# Side-chain substitutions in a nanobody against ribosomal protein bS16

A tryptophan, set among lysines and aliphatic side chains, marks a mostly helical site on bS16, a protein of the bacterial small ribosomal subunit. The binder modelled against it is a nanobody. All structures and outcomes here come from computational prediction and assessment of the interface, not from measurement.

Target sequence: MGVRIRLRRAGKTNAPFYQIIVADARAPRDGKFIEKLGYYDPRNENLHIKMDRLQEWVKKGAQLSNPVKVLVKRWQKEKGETSKEEVRNDEGTD

Starting nanobody: EVQLVESGGGLVQAGESLRLSCAASGSIADSLAVGWYRQPPGKQREGVAAIILGEILDYAESVKGRFAISKANAKNTVYLQMNSLRPEDTAVYYCKVGLGRSSYWGQGTQVTVSS

Co-folded model of the target and the binder:
Amino acid sequence: MGVRIRLRRAGKTNAPFYQIIVADARAPRDGKFIEKLGYYDPRNENLHIKMDRLQEWVKKGAQLSNPVKVLVKRWQKEKGETSKEEVRNDEGTD
Amino acid sequence: EVQLVESGGGLVQAGESLRLSCAASGSIADSLAVGWYRQPPGKQREGVAAIILGEILDYAESVKGRFAISKANAKNTVYLQMNSLRPEDTAVYYCKVGLGRSSYWGQGTQVTVSS
């Protein structure tokens, strides 16, 4: 196996921004990644996940890190319980 | 297209248990998510329990420790074990299955819990 789905820190030191990425488990934490599946911006709590792509990787045996599992639960809950909360950037991005 | 049929609902006393079943007309092995929702009388439908990506469990706070969701891929069936039932659990319970870009809903099964 050897493929993981995890967060990659990006953005400025005082304004962190996280990418949800697919990477080889042996790759350095700051190294190249295979695919970007989404992002999480803690400043405004914006979250976007390409769930179809994430599912395809999981079917191939990719392992989810715990932080990604938490974000997936949040994404599914927002999508499944109707759009009470506004997810403004997810509809216009990518 | 997948059809979902819920069963196992009924009238029970507070403190008792029920097991709901959701039989799918086709394979649910590749489901993105499976879950149970409920609509209490006069209220909006709310999430109860879900399995995401076959392994991530998510429960509403009001049912944690009392309800358990499971999926039997070989039987194309999703279950909800409901223990220690309370009158506020009274609702129509719906099964939902996400496959690809589509979501499918069952028609619902009534659960009524009397005190």

Numbering is sequential along each chain and follows no antibody scheme. Each candidate is made from the baseline, the best design so far, and compared with it.

At the start, the binder's CDR1 meets target M51 and Q55. In CDR2, I52 lies against target K73 and Q76, L53 against M51, L54 and Q55, and I56 against L64, K69, V72 and K73. Binder D58 forms a salt bridge with target K77.

## 1. E55Q

With E55Q in CDR2, the candidate ranks better and becomes the baseline. The glutamate only grazes target L64, whereas the glutamine hydrogen-bonds to the backbone of A62 and L64 and rests against Q63. An amide can donate hydrogen bonds as well as accept them, which probably suits this loop. The pose shifts: binder D30 reaches target K59, while I52 leaves K73 and L53 leaves M51.

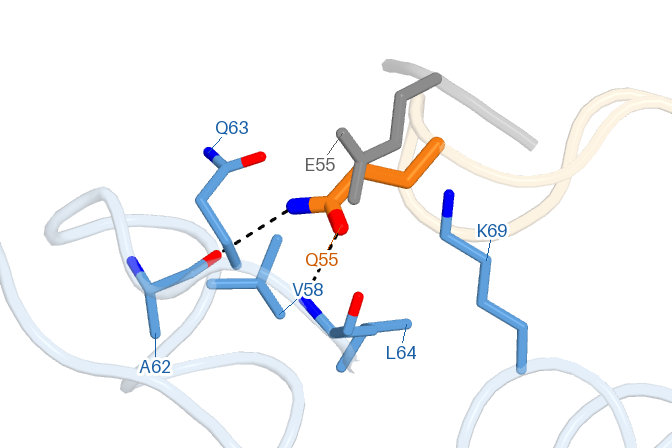
E55Q is shown near target A62, Q63 and L64, with the old side chain gray, the new one orange and target residues blue. In every panel, a dashed line is a polar contact in that particular model; a bond that most other predictions lack is treated as absent in the text.

## 2. L53W

The CDR2 substitution L53W ranks far worse. The leucine sits against target L54 and Q55, but with tryptophan the complex cannot be modelled reliably. The indole may be too bulky for this stretch of helix, and L53 stays.

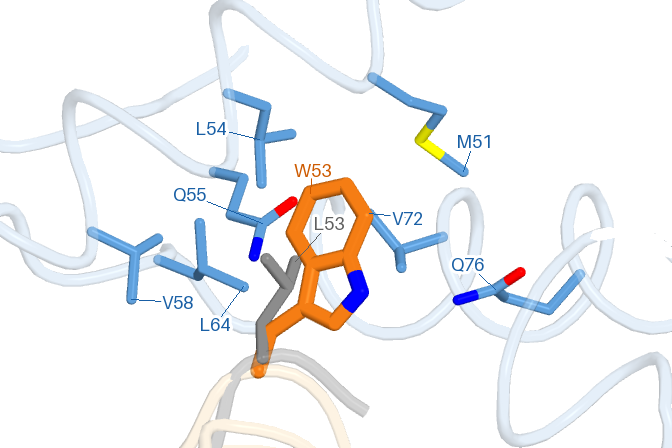
L53W is shown with target residues including M51, L54, Q55 and V72.

## 3. Q55T

Q55T in the binder is predicted to bind more weakly and is dropped. Threonine makes no lasting contact, probably because it is too short to reach the backbone of target A62 and L64. The pose shifts, bringing binder L32 to target W75, I52 to K73 and L53 to M51, but these gains evidently do not compensate.

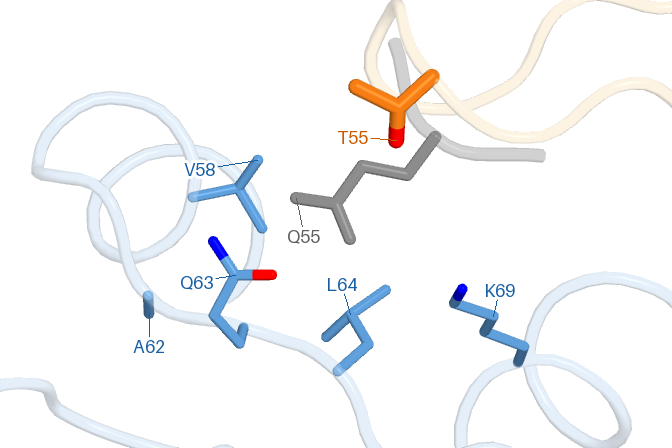
Q55T is shown beside target A62, Q63 and L64.

## 4. I52D

The candidate carrying I52D in CDR2 ranks far worse, so I52 is kept. The isoleucine lies against target Q76, and the aspartate variant has no dependable placement. Despite the lysines nearby, a small charged group seems a poor replacement for this branched hydrocarbon.

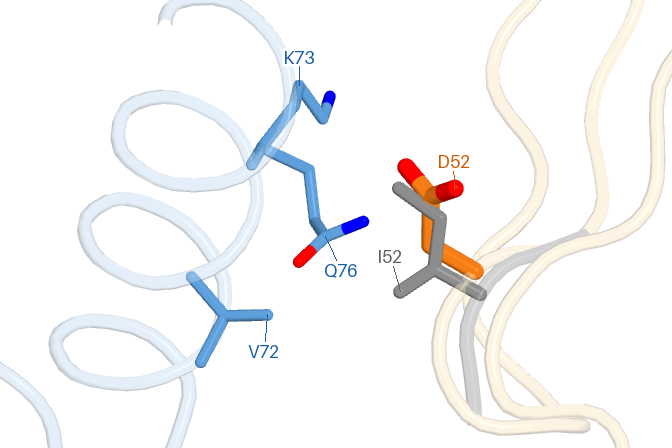
I52D is laid onto the earlier pose beside target V72, K73 and Q76.

## 5. L32V and I56T

Together, L32V in CDR1 and I56T in CDR2 rank far worse, and neither is retained. In the baseline, L32 touches target M51 and Q55, and I56 covers L64, K69 and V72. The candidate yields no credible complex. Both substitutions remove nonpolar surface, but their effects cannot be separated.

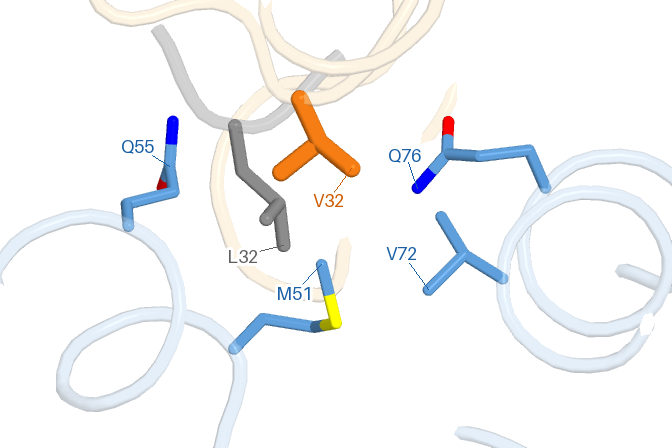
L32V is shown with target M51, Q55, V72 and Q76.

## 6. Q55M

Binder Q55M is predicted to bind much more weakly, leaving the baseline unchanged. Methionine is similar in length to glutamine but lacks the amide that bonds to the backbone of target A62 and L64. In a shifted pose it settles against N66 and P67 instead. Reach alone appears insufficient here.

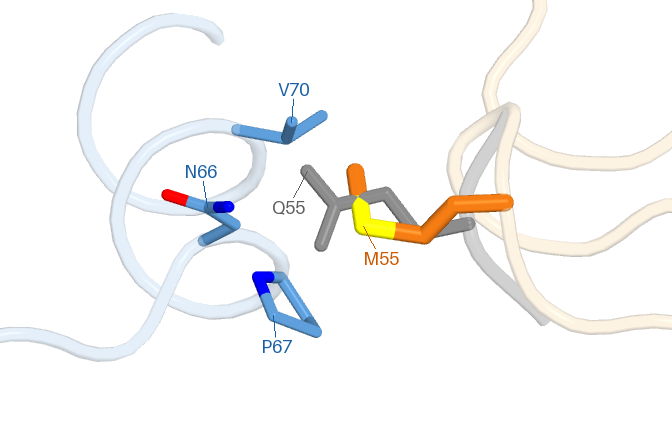
Q55M is shown near target N66, P67 and V70, with the old binder laid onto the new pose.

## 7. L53F

L53F ranks worse and is set aside. The phenylalanine keeps the leucine's contacts with target L54 and Q55 and adds M51, V58 and V72, so the contacts do not explain the decline. Taken with the tryptophan result, it suggests that aromatic rings fit here less comfortably than leucine.

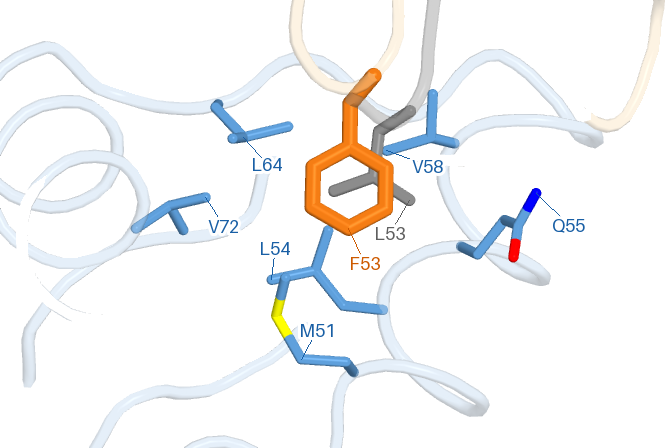
L53F is shown among target M51, L54, Q55, V58 and V72.

## 8. L32F and G98E

Combining L32F in CDR1 with G98E in CDR3 gives a candidate that ranks better, and both enter the baseline. F32 retains target M51 and Q55 and extends to Q76. Binder position 98 has no persistent contact as either glycine or glutamate. This comparison alone cannot assign the gain to either substitution.

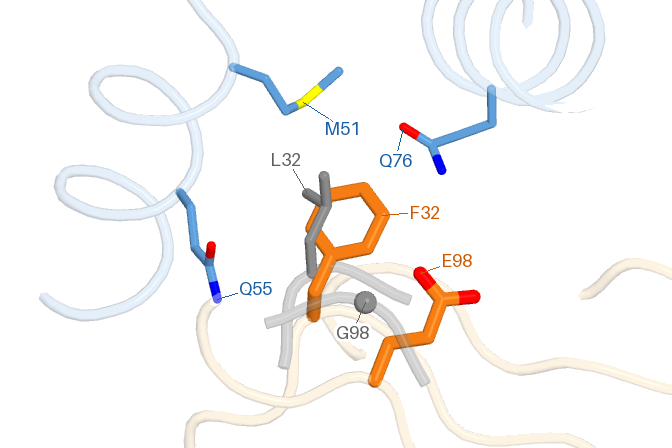
L32F and G98E are shown with target M51, Q55 and Q76.

## 9. F32L

Reverting position 32 with F32L leaves the ranking about the same, and the baseline keeps F32. The leucine touches target M51 and Q55 but not Q76, which now meets binder I52 and takes a hydrogen bond from the interaction with E98. Since the ring is dispensable, G98E is the likelier source of the previous gain, perhaps through Q76 or through charge complementarity with the lysine-rich surface.

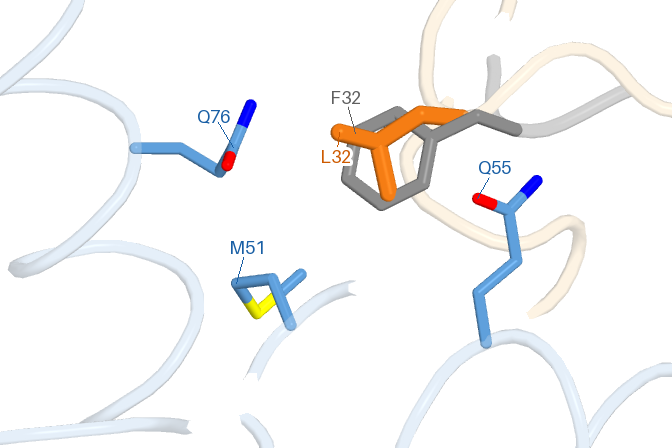
F32L is shown beside target M51, Q55 and Q76.

## 10. G100L

G100L in CDR3 is predicted to bind more tightly and is carried forward. Glycine makes no stable contact, while leucine lies against target M51 and D52 and its backbone hydrogen-bonds to K79. Covering the nonpolar methionine plausibly contributes. Elsewhere, binder F32 trades target Q55 for W75, L53 reaches V72, and E98 hydrogen-bonds to Q76.

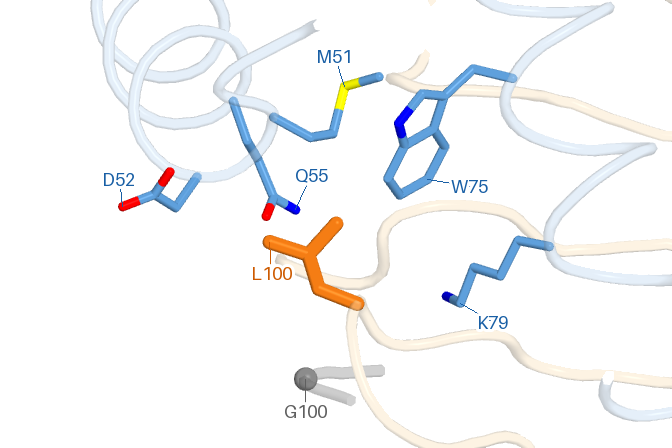
G100L is shown near target M51, D52, W75 and K79, with the old binder laid onto the new pose.

## 11. D30E

The ranking is essentially unchanged by D30E in CDR1, and D30 remains. Both residues touch target K59 and hydrogen-bond through their backbone to target Q55. The longer glutamate adds a salt bridge with K59 for no clear benefit, possibly because water competes for both charges.

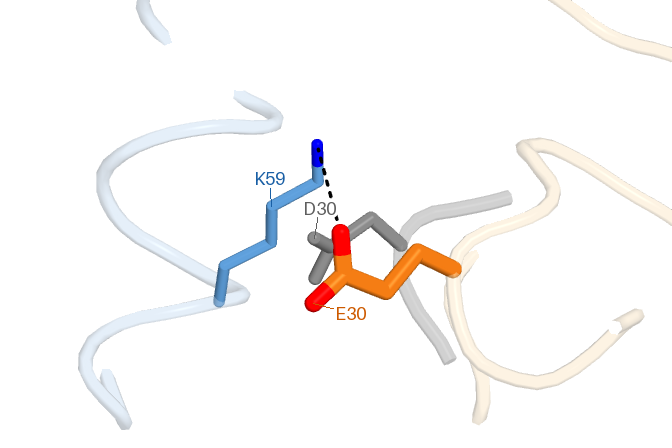
D30E is shown next to target K59.

## 12. I56S

I56S ranks far worse and is discarded. Isoleucine spans target L64, K69, V72 and K73, whereas serine touches only K69 and hydrogen-bonds to its backbone. Binder I52 and the L57 backbone gain contact with K73, but D58 loses a salt bridge to it. The new hydrogen bonds apparently cannot replace hydrophobic coverage, which is also consistent with the result for the pair containing I56T.

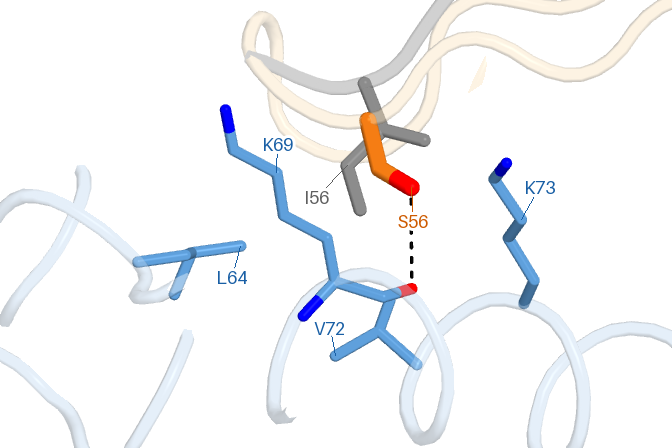
I56S is shown with target L64, K69, V72 and K73.

## 13. Q55W

With binder Q55W, predicted binding is much weaker, and the glutamine stays. Tryptophan leans on target L64 and K69 but lacks the hydrogen bonds to A62, L64 and K69 that residue 55 makes in the current baseline. Binder I52 and L57 gain contact with K73, while L53 loses V72, I56 loses L64 and D58 loses its K73 salt bridge. The ring probably displaces its neighbours as well as removing the amide.

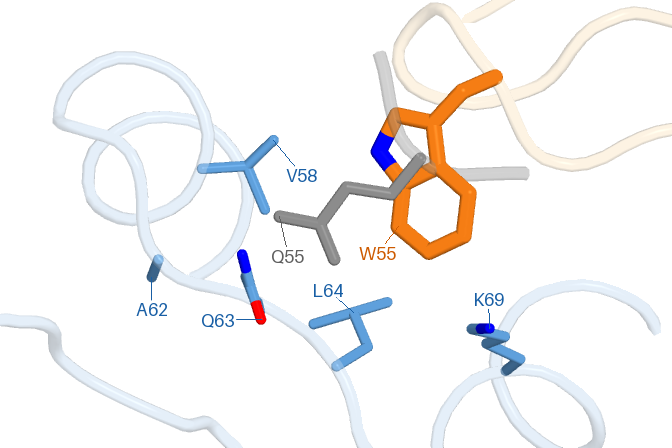
Q55W is shown beside target A62, Q63, L64 and K69.

## 14. L100H

The L100H candidate ranks worse, so L100 is retained. Histidine touches target D52 but gives up M51 and the backbone hydrogen bond to K79. Binder F32 regains target Q55, and L53 loses V72. Like glycine, histidine leaves this position out of contact with the methionine, supporting a role for leucine's nonpolar surface.

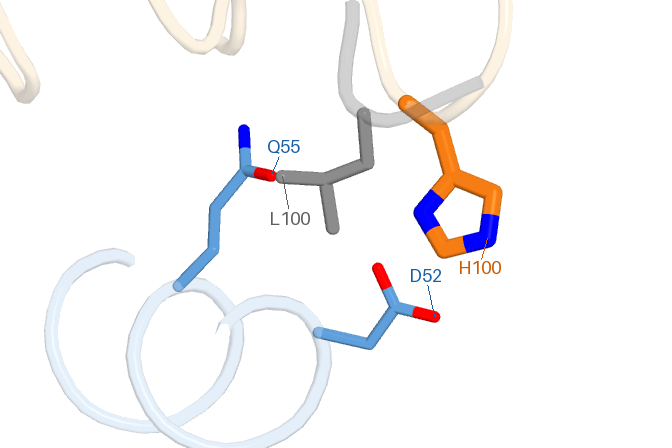
L100H is shown near target D52 and Q55, with the old binder laid onto the new pose.

## 15. I52Y

I52Y ranks far worse and is not adopted. Tyrosine and isoleucine both rest against target Q76, so the contacts offer no explanation. Because aspartate also fares badly, the position may need a compact nonpolar side chain, perhaps to support the shape of CDR2.

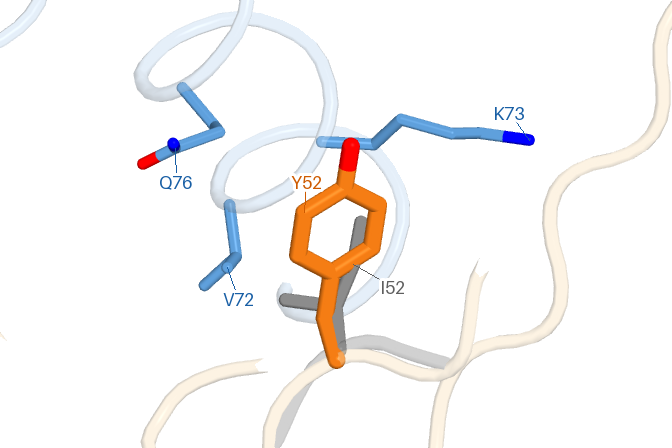
I52Y is shown with target V72, K73 and Q76.

## 16. S102D

S102D in CDR3 ranks about level with the baseline, which keeps S102. Neither side chain holds a contact with the target. Extra negative charge at this position seems to offer little, even against a basic protein.

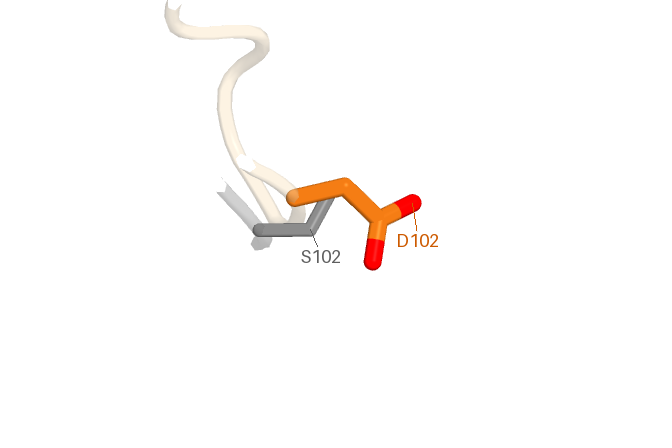
S102D is shown with no target residue close enough to be drawn.

## 17. D58Q

For D58Q in CDR2, the candidate ranks far worse, and D58 stays. The aspartate lies against target K73 and forms salt bridges with K73 and K77. With neutral glutamine, the binder has no trustworthy position on the target, suggesting that this charge pairing anchors the interface.

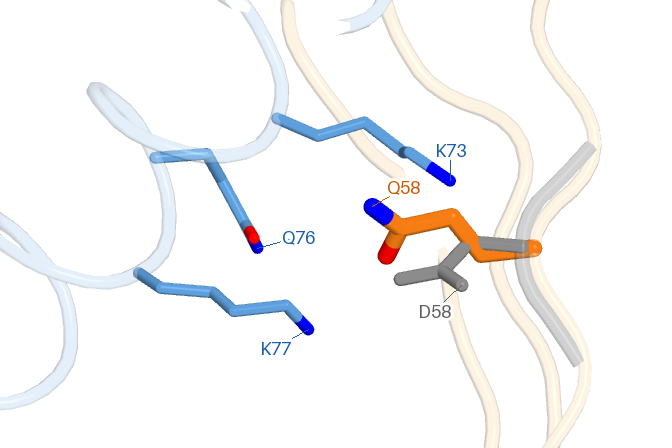
D58Q is laid onto the earlier pose beside target K73, Q76 and K77.

## The final design

The best design is candidate 10, which carries L32F, E55Q, G98E and G100L. It ranks far better than the start, and its interface is predicted with confidence.

Final nanobody: EVQLVESGGGLVQAGESLRLSCAASGSIADSFAVGWYRQPPGKQREGVAAIILGQILDYAESVKGRFAISKANAKNTVYLQMNSLRPEDTAVYYCKVELLRSSYWGQGTQVTVSS

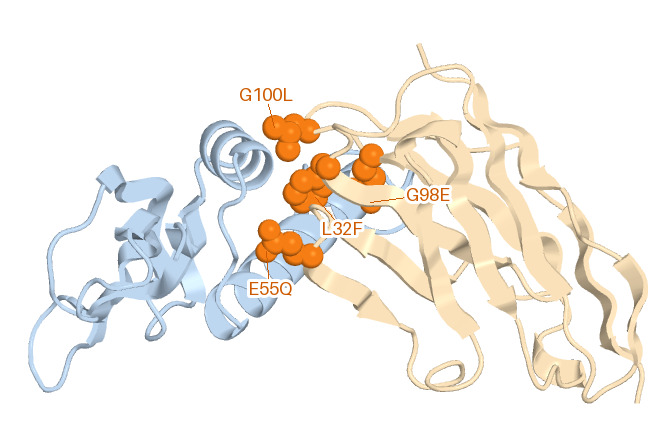
The whole final complex is shown with the target pale blue, the binder pale orange and the side chains that differ from the start as orange spheres.

## What the predictions favor

CDR2 carries much of the modelled interface. At binder position 55, the predictions favor glutamine, whose amide can bond to the backbone of target A62 and L64, over glutamate, threonine, methionine or tryptophan. They favor aliphatic side chains around it: I52 against target Q76, L53 against L54, Q55 and V72, and I56 across L64, K69, V72 and K73. Binder D58 supplies the negative charge for target K73 and K77.

In the other loops, leucine is preferred at binder position 100, beside target M51, and glutamate appears helpful at 98, near Q76. Binder F32 meets target M51, V72, W75 and Q76, although leucine ranks similarly where the two are compared. A longer acid at position 30 or an added one at 102 makes little difference.

The substitutions to avoid are aromatic rings at binder positions 52, 53 and 55, small polar or charged residues in place of I52 or I56, histidine at 100, and loss of the charge at 58.